# Mutating a minibinder against a MaoC-like domain

The target is a MaoC-like domain-containing protein from Actinomycetota.

Target sequence: MIAAAHLEDIEVGASFQTARRTVTEADIVAFAGVSGDFNPLHVDELFVCEQTPFEGRIAHGPLVLSMSYGLASVRDGWKILALVECQRRFRAPVYPGDTVWAELEVLETRPSSSRPGVGFATLAVEVRSDRGEVVQSGRDVLMIATRGSEA

Starting binder: SGIDATVLKRERNGLRVRAEARIEWKNRKGEPFTAYVVGYVNVDTGMAEIDPDSQDAEKVRHIAFFVQSEIGSKAVEAEEAAEAAS

Here is the predicted structure of the unmutated complex.
């Protein structure tokens, strides 16, 4: 594990698997409250039964997305300045009791053409579940400090 | 997901595909649902958006993320098949 990483230390093609986390009903209730998202998919068992093929209420896509960032401690040493872009396809539902983790791969790094001292890393992200599914897939673009002019 | 998309017609303009799709699913009681929507798909990313003026956009609004994922997958598969055949 790299103790500290500037953009130059991040290797294209490097891959990581995060720790796992079980999603709970409490997480879903808390996220509904924080986000204001009370879509019946997340809060109404009768609606889900009557209107969808799902086994029961499901986690918000953004909740699981947020968990994927918290689980990404494998890159804790990176000099991340900002999350610049986030793309996600929502592939499968996540139910209370499901355990999720992320698989990350560095697709590209590039220095900023317009801003000295920073650059960008693009990561492929797949969030997987213990049901054997990819529940989300997409890409993150992170702004990361370069070594620039070291003294 | 239990949500199936069938691309009925597609039209490509550069990286964008306009897909007319039939969406089918069953609820937990086995009752069938059908919706007709238009999706716009970026073929490089597979990201899709449902046209809000589609005939049945409201029918799928609660499951839109999954519908968009299905349309995106099916449209990309069709474009890849067409390229392989050329």
């Amino acid at each position: 594990m790299i103790a500290a990483a500037h953009l130059e230390d991040i290797e294209v093609g490097a891959s990581f698997q995060t720790a796992r986390r079980t999603v709970t009903e409490a997480d879903i209730v808390a996220f509904a409250g924080v986000s204001g998202d009370f879509n019946p998919l997340h809060v109404d068992e009768l609606f889900v039964c009557e209107q969808t093929p799902f086994e029961g209420r499901i986690a918000h896509g953004p909740l699981v997305l947020s968990m994927s960032y918290g689980l990404a401690s494998v890159r804790d040493g990176w000099k991340i300045l900002a999350l610049v872009e986030c793309q996600r396809r929502f592939r499968a539902p996540v139910y209370p009791g499901d355990t999720v983790w992320a698989e990350l791969e560095v697709l590209e790094t590039r220095p900023s053409s317009s801003r000295p001292g920073v650059g960008f890393a693009t990561l492929a992200v797949e969030v997987r579940s213990d049901r054997g599914e990819v529940v989300q897939s997409g890409r993150d673009v992170l702004m990361i400090a370069t070594r620039g002019s070291e003294a | 997901s239990g949500i199936d998309a069938t691309v009925l017609k597609r039209e490509r303009n550069g990286l964008r595909v306009r897909a007319e799709a039939r969406i089918e699913w069953k609820n937990r009681k086995g009752e069938p649902f059908t919706a007709y929507v238009v999706g716009y798909v970026n073929v490089d990313t597979g990201m899709a958006e449902i046209d809000p003026d589609s005939q049945d956009a409201e029918k799928v609004r609660h499951i839109a993320f999954f519908v968009q994922s299905e349309i995106g997958s099916k449209a990309v598969e069709a474009e890849e098949a067409a390229e392989a055949a050329s």

All structures and binding effects here are computed estimates that only experiments could confirm.

## Helix 2 and the target's arginines

As a result of S73D, the binder is predicted to gain affinity. S73, on its second helix, hydrogen bonds to target R89, whereas aspartate forms salt bridges with both R89 and R91. A negative charge beside these arginines is the likely source of the gain. This mutant becomes the parent sequence.

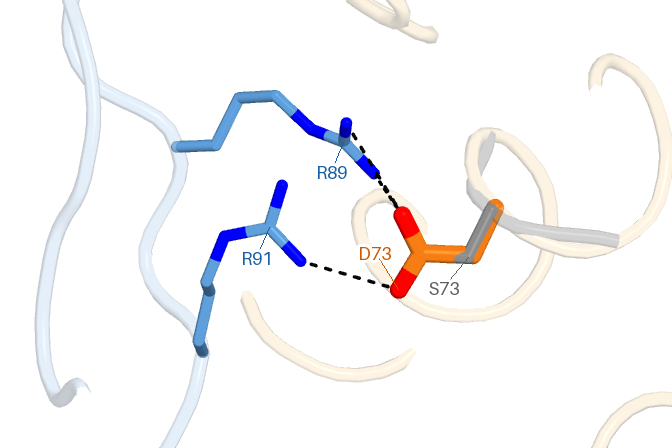
S73D beside target R89 and R91, with the old side chain gray, the new one orange and target residues blue. In every panel, a dashed line is a polar contact in that particular model; the text follows the consensus of the predictions, so the two can differ.

S69T makes predicted binding essentially no different. One turn earlier on that helix, S69 bonds through its backbone to target R89 and also hydrogen bonds to the backbone of F90. Threonine keeps the hydroxyl and both bonds, and adds packing against F90 and R91, while binder W25 loses contact with target T52. The parent keeps serine.

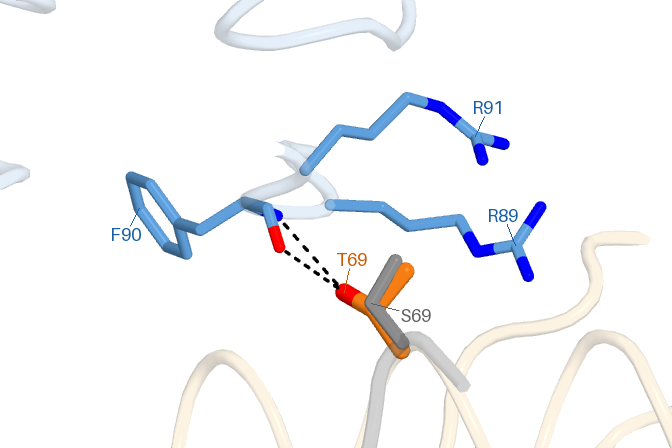
S69T with target R89, F90 and R91.

## Around the target's T52 to F54 loop

The K26R+I63V mutant is expected to associate about as readily as the parent sequence. Position 26, on the binder's second strand, only grazes target T52 and P53 with either basic residue. In a binder loop, I63 skims target L41, T52 and F54, and valine settles against F54. These conservative swaps are not kept.

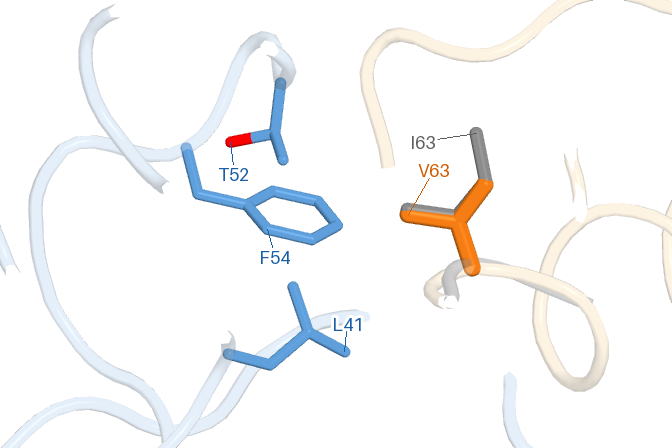
I63V with target L41, T52 and F54.

Were the binder to take on W25L+T45Q+G46I, the result would be a large predicted loss of binding. In the parent, W25 lies against target T52 and P53 and hydrogen bonds to the backbone of Q51. Binder T45 is marginal, but the backbone of G46, on strand 4, bonds to target R89.

The mutant has no reliable modelled pose, so its contacts are unknown. Leucine lacks tryptophan's broad ring and NH donor, and isoleucine could crowd a spot suited to glycine. Either might be responsible, and the set is dropped.

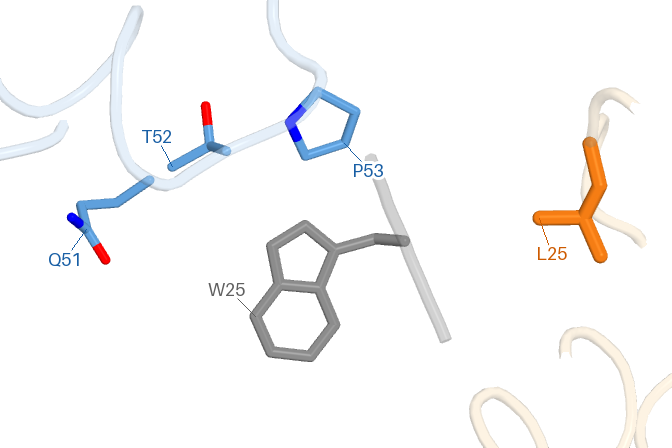
W25L placed on the parent's pose, with target Q51, T52 and P53.

The H62N+I63W variant is predicted to engage the target about as strongly as the parent does. Asparagine preserves H62's hydrogen bond to target N39 and its packing on F47, but gives up P40. The tryptophan reaches target L41, T52, P53 and F54. Meanwhile, binder R28 loses its contacts with T52 and F54, and binder F33 leaves target Q51. The bulky ring may simply trade new contacts for old ones, and the parent stays as it is.

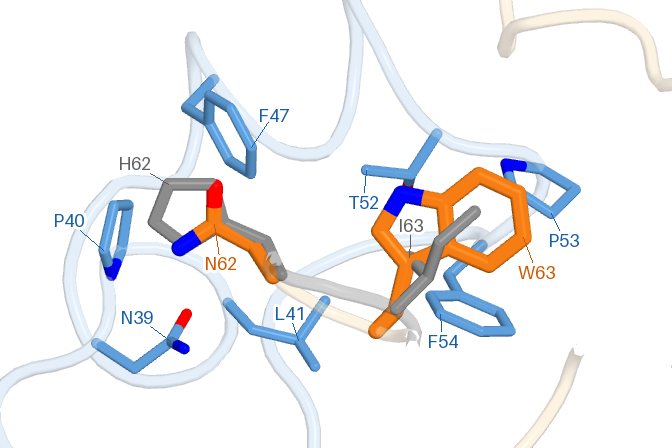
H62N+I63W with target N39, P40, L41, F47 and T52 to F54.

## Polar contacts with the target's backbone

The outcome of S69A is a predicted loss of binding. Alanine retains the main-chain bond to target R89, but the hydrogen bond to the backbone of F90 disappears. Since threonine keeps that bond and is tolerated, the hydroxyl looks like the useful feature here. Serine stays.

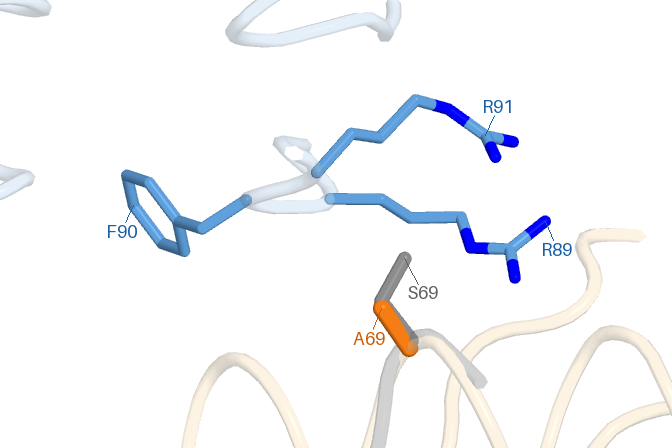
S69A with target R89, F90 and R91.

As a result of I3K+N27G+F33L, computed affinity falls sharply. In the parent, I3 near the binder's N terminus rests on target P53 and F54, N27 hydrogen bonds to the backbone of E50, and F33 on strand 3 lies against Q51. No credible complex emerges for the mutant, which is discarded. It puts a charge on a greasy patch, removes a polar side chain and replaces an aromatic ring all at once, so the blame cannot be divided.

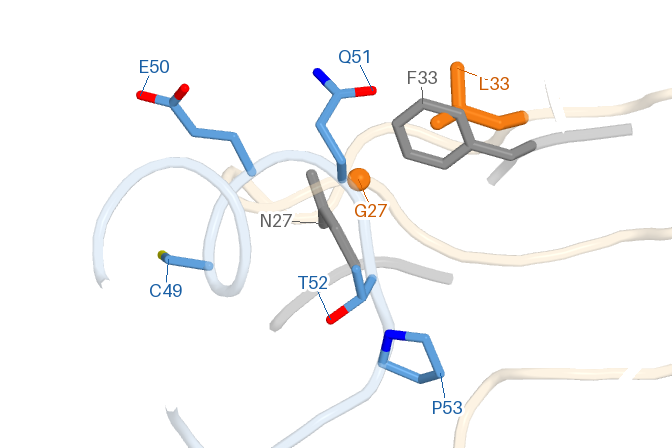
N27G+F33L overlaid on the parent's pose, with target C49 to P53.

N27S leaves predicted binding about where it was. The shorter serine gives up the hydrogen bond to target E50 but touches both E50 and Q51. Binder K29 picks up target C49, while W25 loses T52. The asparagine's bond therefore seems dispensable, at least when these other contacts can adjust. With no clear gain, N27 remains.

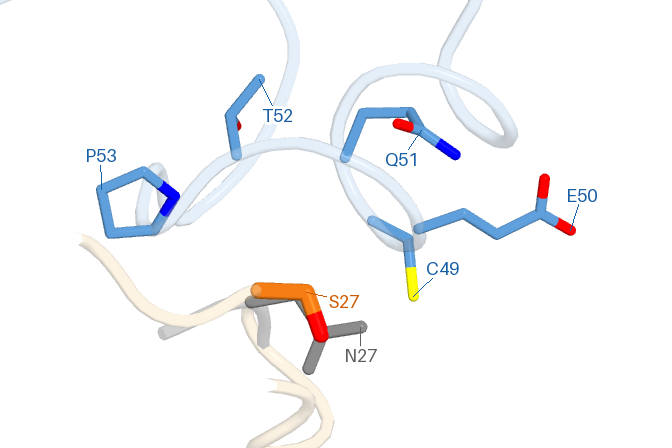
N27S with target C49 to P53.

The S69K mutant is expected to associate far less readily than the parent sequence. Lysine lies against target R91 but loses serine's bonds to R89 and F90. The damage spreads: binder G46 and M47 both let go of R89, and F66 loses F90. A long, positive side chain between arginines probably brings both crowding and repulsion, which would explain why it fares worse than alanine. It is not kept.

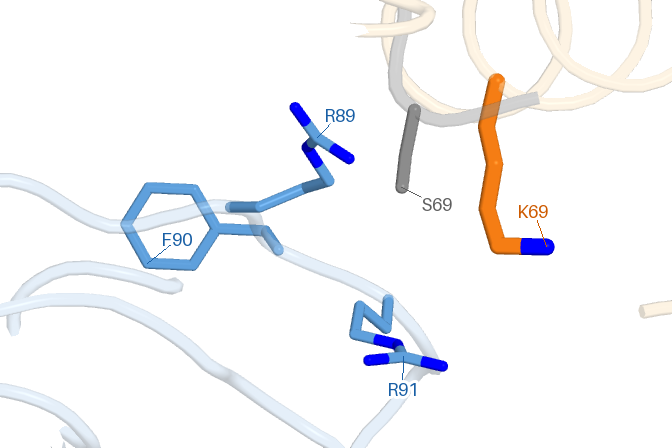
S69K with target R89, F90 and R91.

## The position 28 loop and the hydrophobic patch

Were the binder to take on R28Q+S69T, the modelled result would be an improvement in binding. In the parent, loop residue R28 forms a salt bridge with target E45, pairs backbone to backbone with C49 and T52, and bonds to the backbone of E55. Glutamine keeps only the C49 bond of these and adds one to the backbone of P53, while still lying against C49, F54 and E55. T69 again adds packing on target F90 and R91, and binder I63 now meets target T52.

Because S69T alone is neutral, the gain appears to need R28Q, by itself or together with the threonine. The contacts do not make the reason obvious, but the salt bridge is evidently expendable. The double mutant is the new parent sequence.

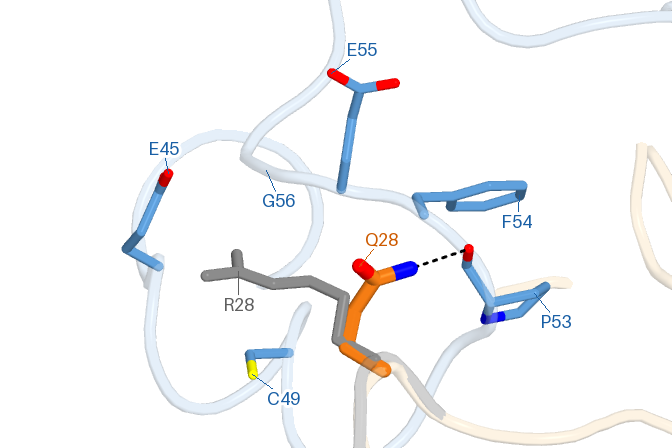
R28Q with target E45, C49 and P53 to G56.

The Q28D+T45G+F66V variant is predicted to engage the target much less strongly than the parent does, and no dependable pose is found. F66, on helix 2, normally nestles among target F54, I58, F90, R91, A92 and P93, a largely hydrophobic patch that valine is probably too small to fill. Aspartate at 28 would also bring a negative charge near target E55, and glycine could loosen the binder's loop at 45. None is tested separately, and none is kept.

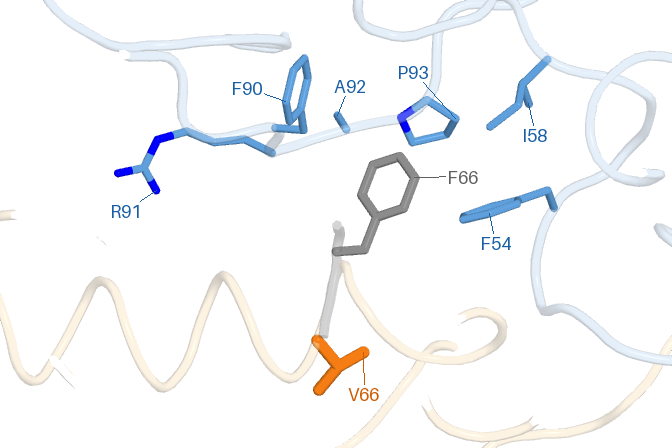
F66V set on the parent's pose, with target F54, I58 and F90 to P93.

The outcome of S1D+K26L+F33I is a large loss of predicted binding, so the parent is retained. The contacts offer little explanation. Binder positions 1 and 26 only brush the target before and after, I33 touches target Q51 as F33 does, and Q28 even gains a bond to the backbone of target F54. Two of the mutations lie in the binder's strands, so an effect on its own fold is possible, but that is a guess.

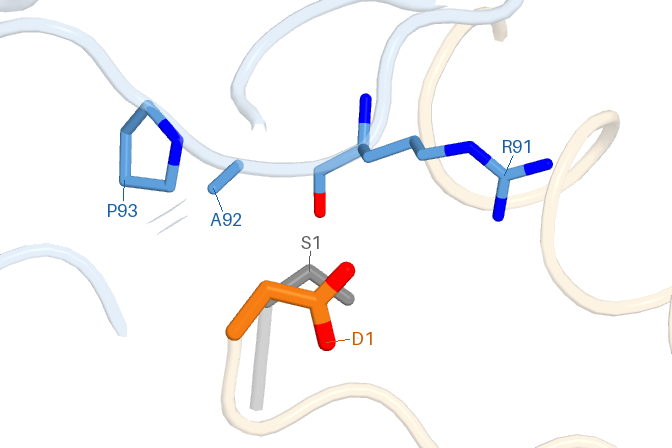
S1D with target R91, A92 and P93.

## The outer scaffold and the two binding faces

N13S+L15E+F65D makes predicted binding stronger. Binder positions 13 and 15, on strand 1 and the following loop, have no lasting target contact in either form. On helix 2, D65 touches target F90 just as F65 does, and T69 gains packing against R89. Extra negative charge may suit the arginine-bearing face of the target, though no new salt bridge appears and no single mutation can be credited. All three enter the parent sequence.

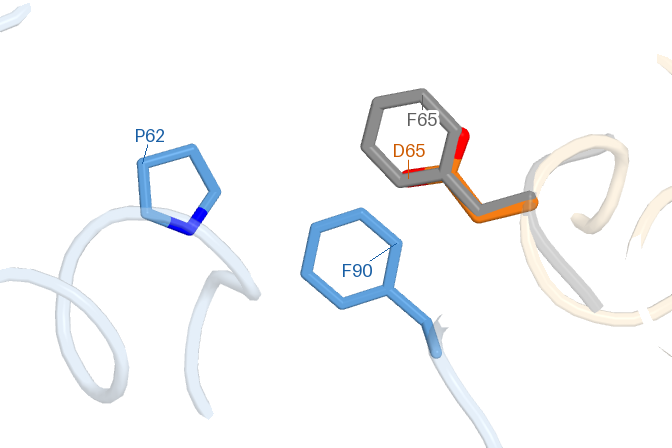
F65D with target P62 and F90.

The R10S+P32L+T34I mutant is expected to associate as readily as the parent, or nearly so. These positions, on binder strands 1 and 3, make no sustained contact with the target before or after mutation. A neutral result fits their location, and they are not carried forward.

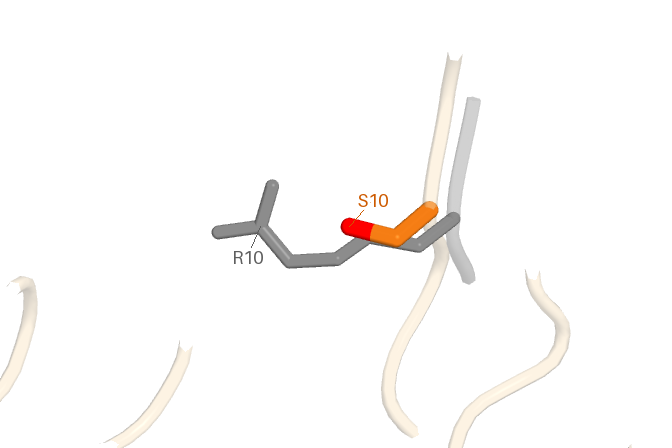
R10S, with no target residue near enough to be drawn.

Were the binder to take on Q28K+D73Q, the result would be weaker predicted binding. Q73 hardly reaches target R89, and the salt bridges to R89 and R91 are gone. Binder G46 and T69 also lose their bonds to R89, although M47 gains contact with R88. K28 restores arginine-like bonds to the backbones of target T52 and E55, but loses the P53 bond and the packing on F54 and E55. Removing the acid is a plausible cause given the S73D result, but lysine may contribute. Both mutations are dropped.

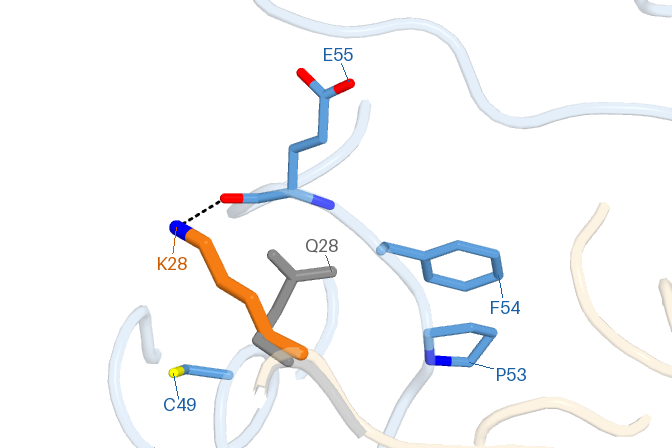
Q28K with target C49, P53, F54 and E55.

The N27Q+D65N+F66Q variant is predicted to engage the target far less strongly than the parent does, with no trustworthy pose. It lengthens the side chain that bonds to target E50, neutralizes the acid beside F90, and puts a polar amide where F66 covers the hydrophobic patch. Both mutants lacking F66 fare badly, which points toward that ring, although each carries other changes. The parent stands.

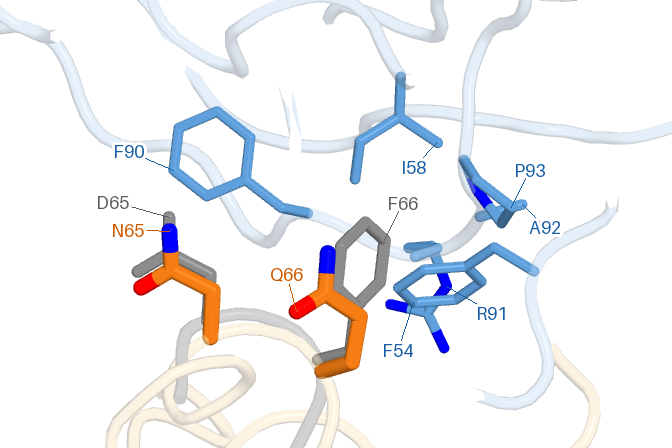
D65N+F66Q superimposed on the parent's pose, with target F54, I58 and F90 to P93.

## What the target wants

The best design is N13S+L15E+R28Q+F65D+S69T+S73D. It is predicted to bind far better than the starting binder, with a confidently modelled interface.

Final binder: SGIDATVLKRERSGERVRAEARIEWKNQKGEPFTAYVVGYVNVDTGMAEIDPDSQDAEKVRHIADFVQTEIGDKAVEAEEAAEAAS

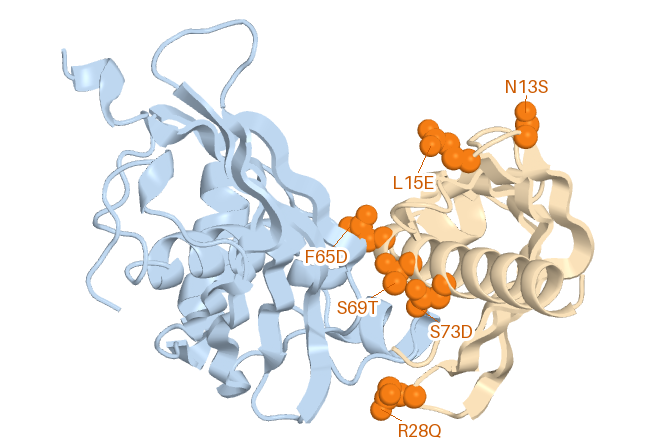
The whole final complex, with the target pale blue, the binder pale orange and side chains that differ from the start as orange spheres.

Along the target's R89 to R91 stretch, the predictions favor an acid at binder position 73 and a small hydroxyl side chain, serine or threonine, at 69. These have the clearest support from single mutations. Position 65 does not need an aromatic ring and accommodates aspartate.

On the neighboring hydrophobic patch, the predictions favor keeping F66. Along target C49 to E55, they favor glutamine at 28, tested alongside T69, and retaining I3, W25 and F33. G46 also looks worth preserving for its backbone bond to target R89. Evidence for all these positions comes from combined mutations and is less certain. Position 27 accepts serine, and the loop at 62 and 63 tolerates some variation.

The changes to avoid, by these predictions, are lysine or alanine at 69, and probably loss of the charge at 73 or a small or polar replacement for F66.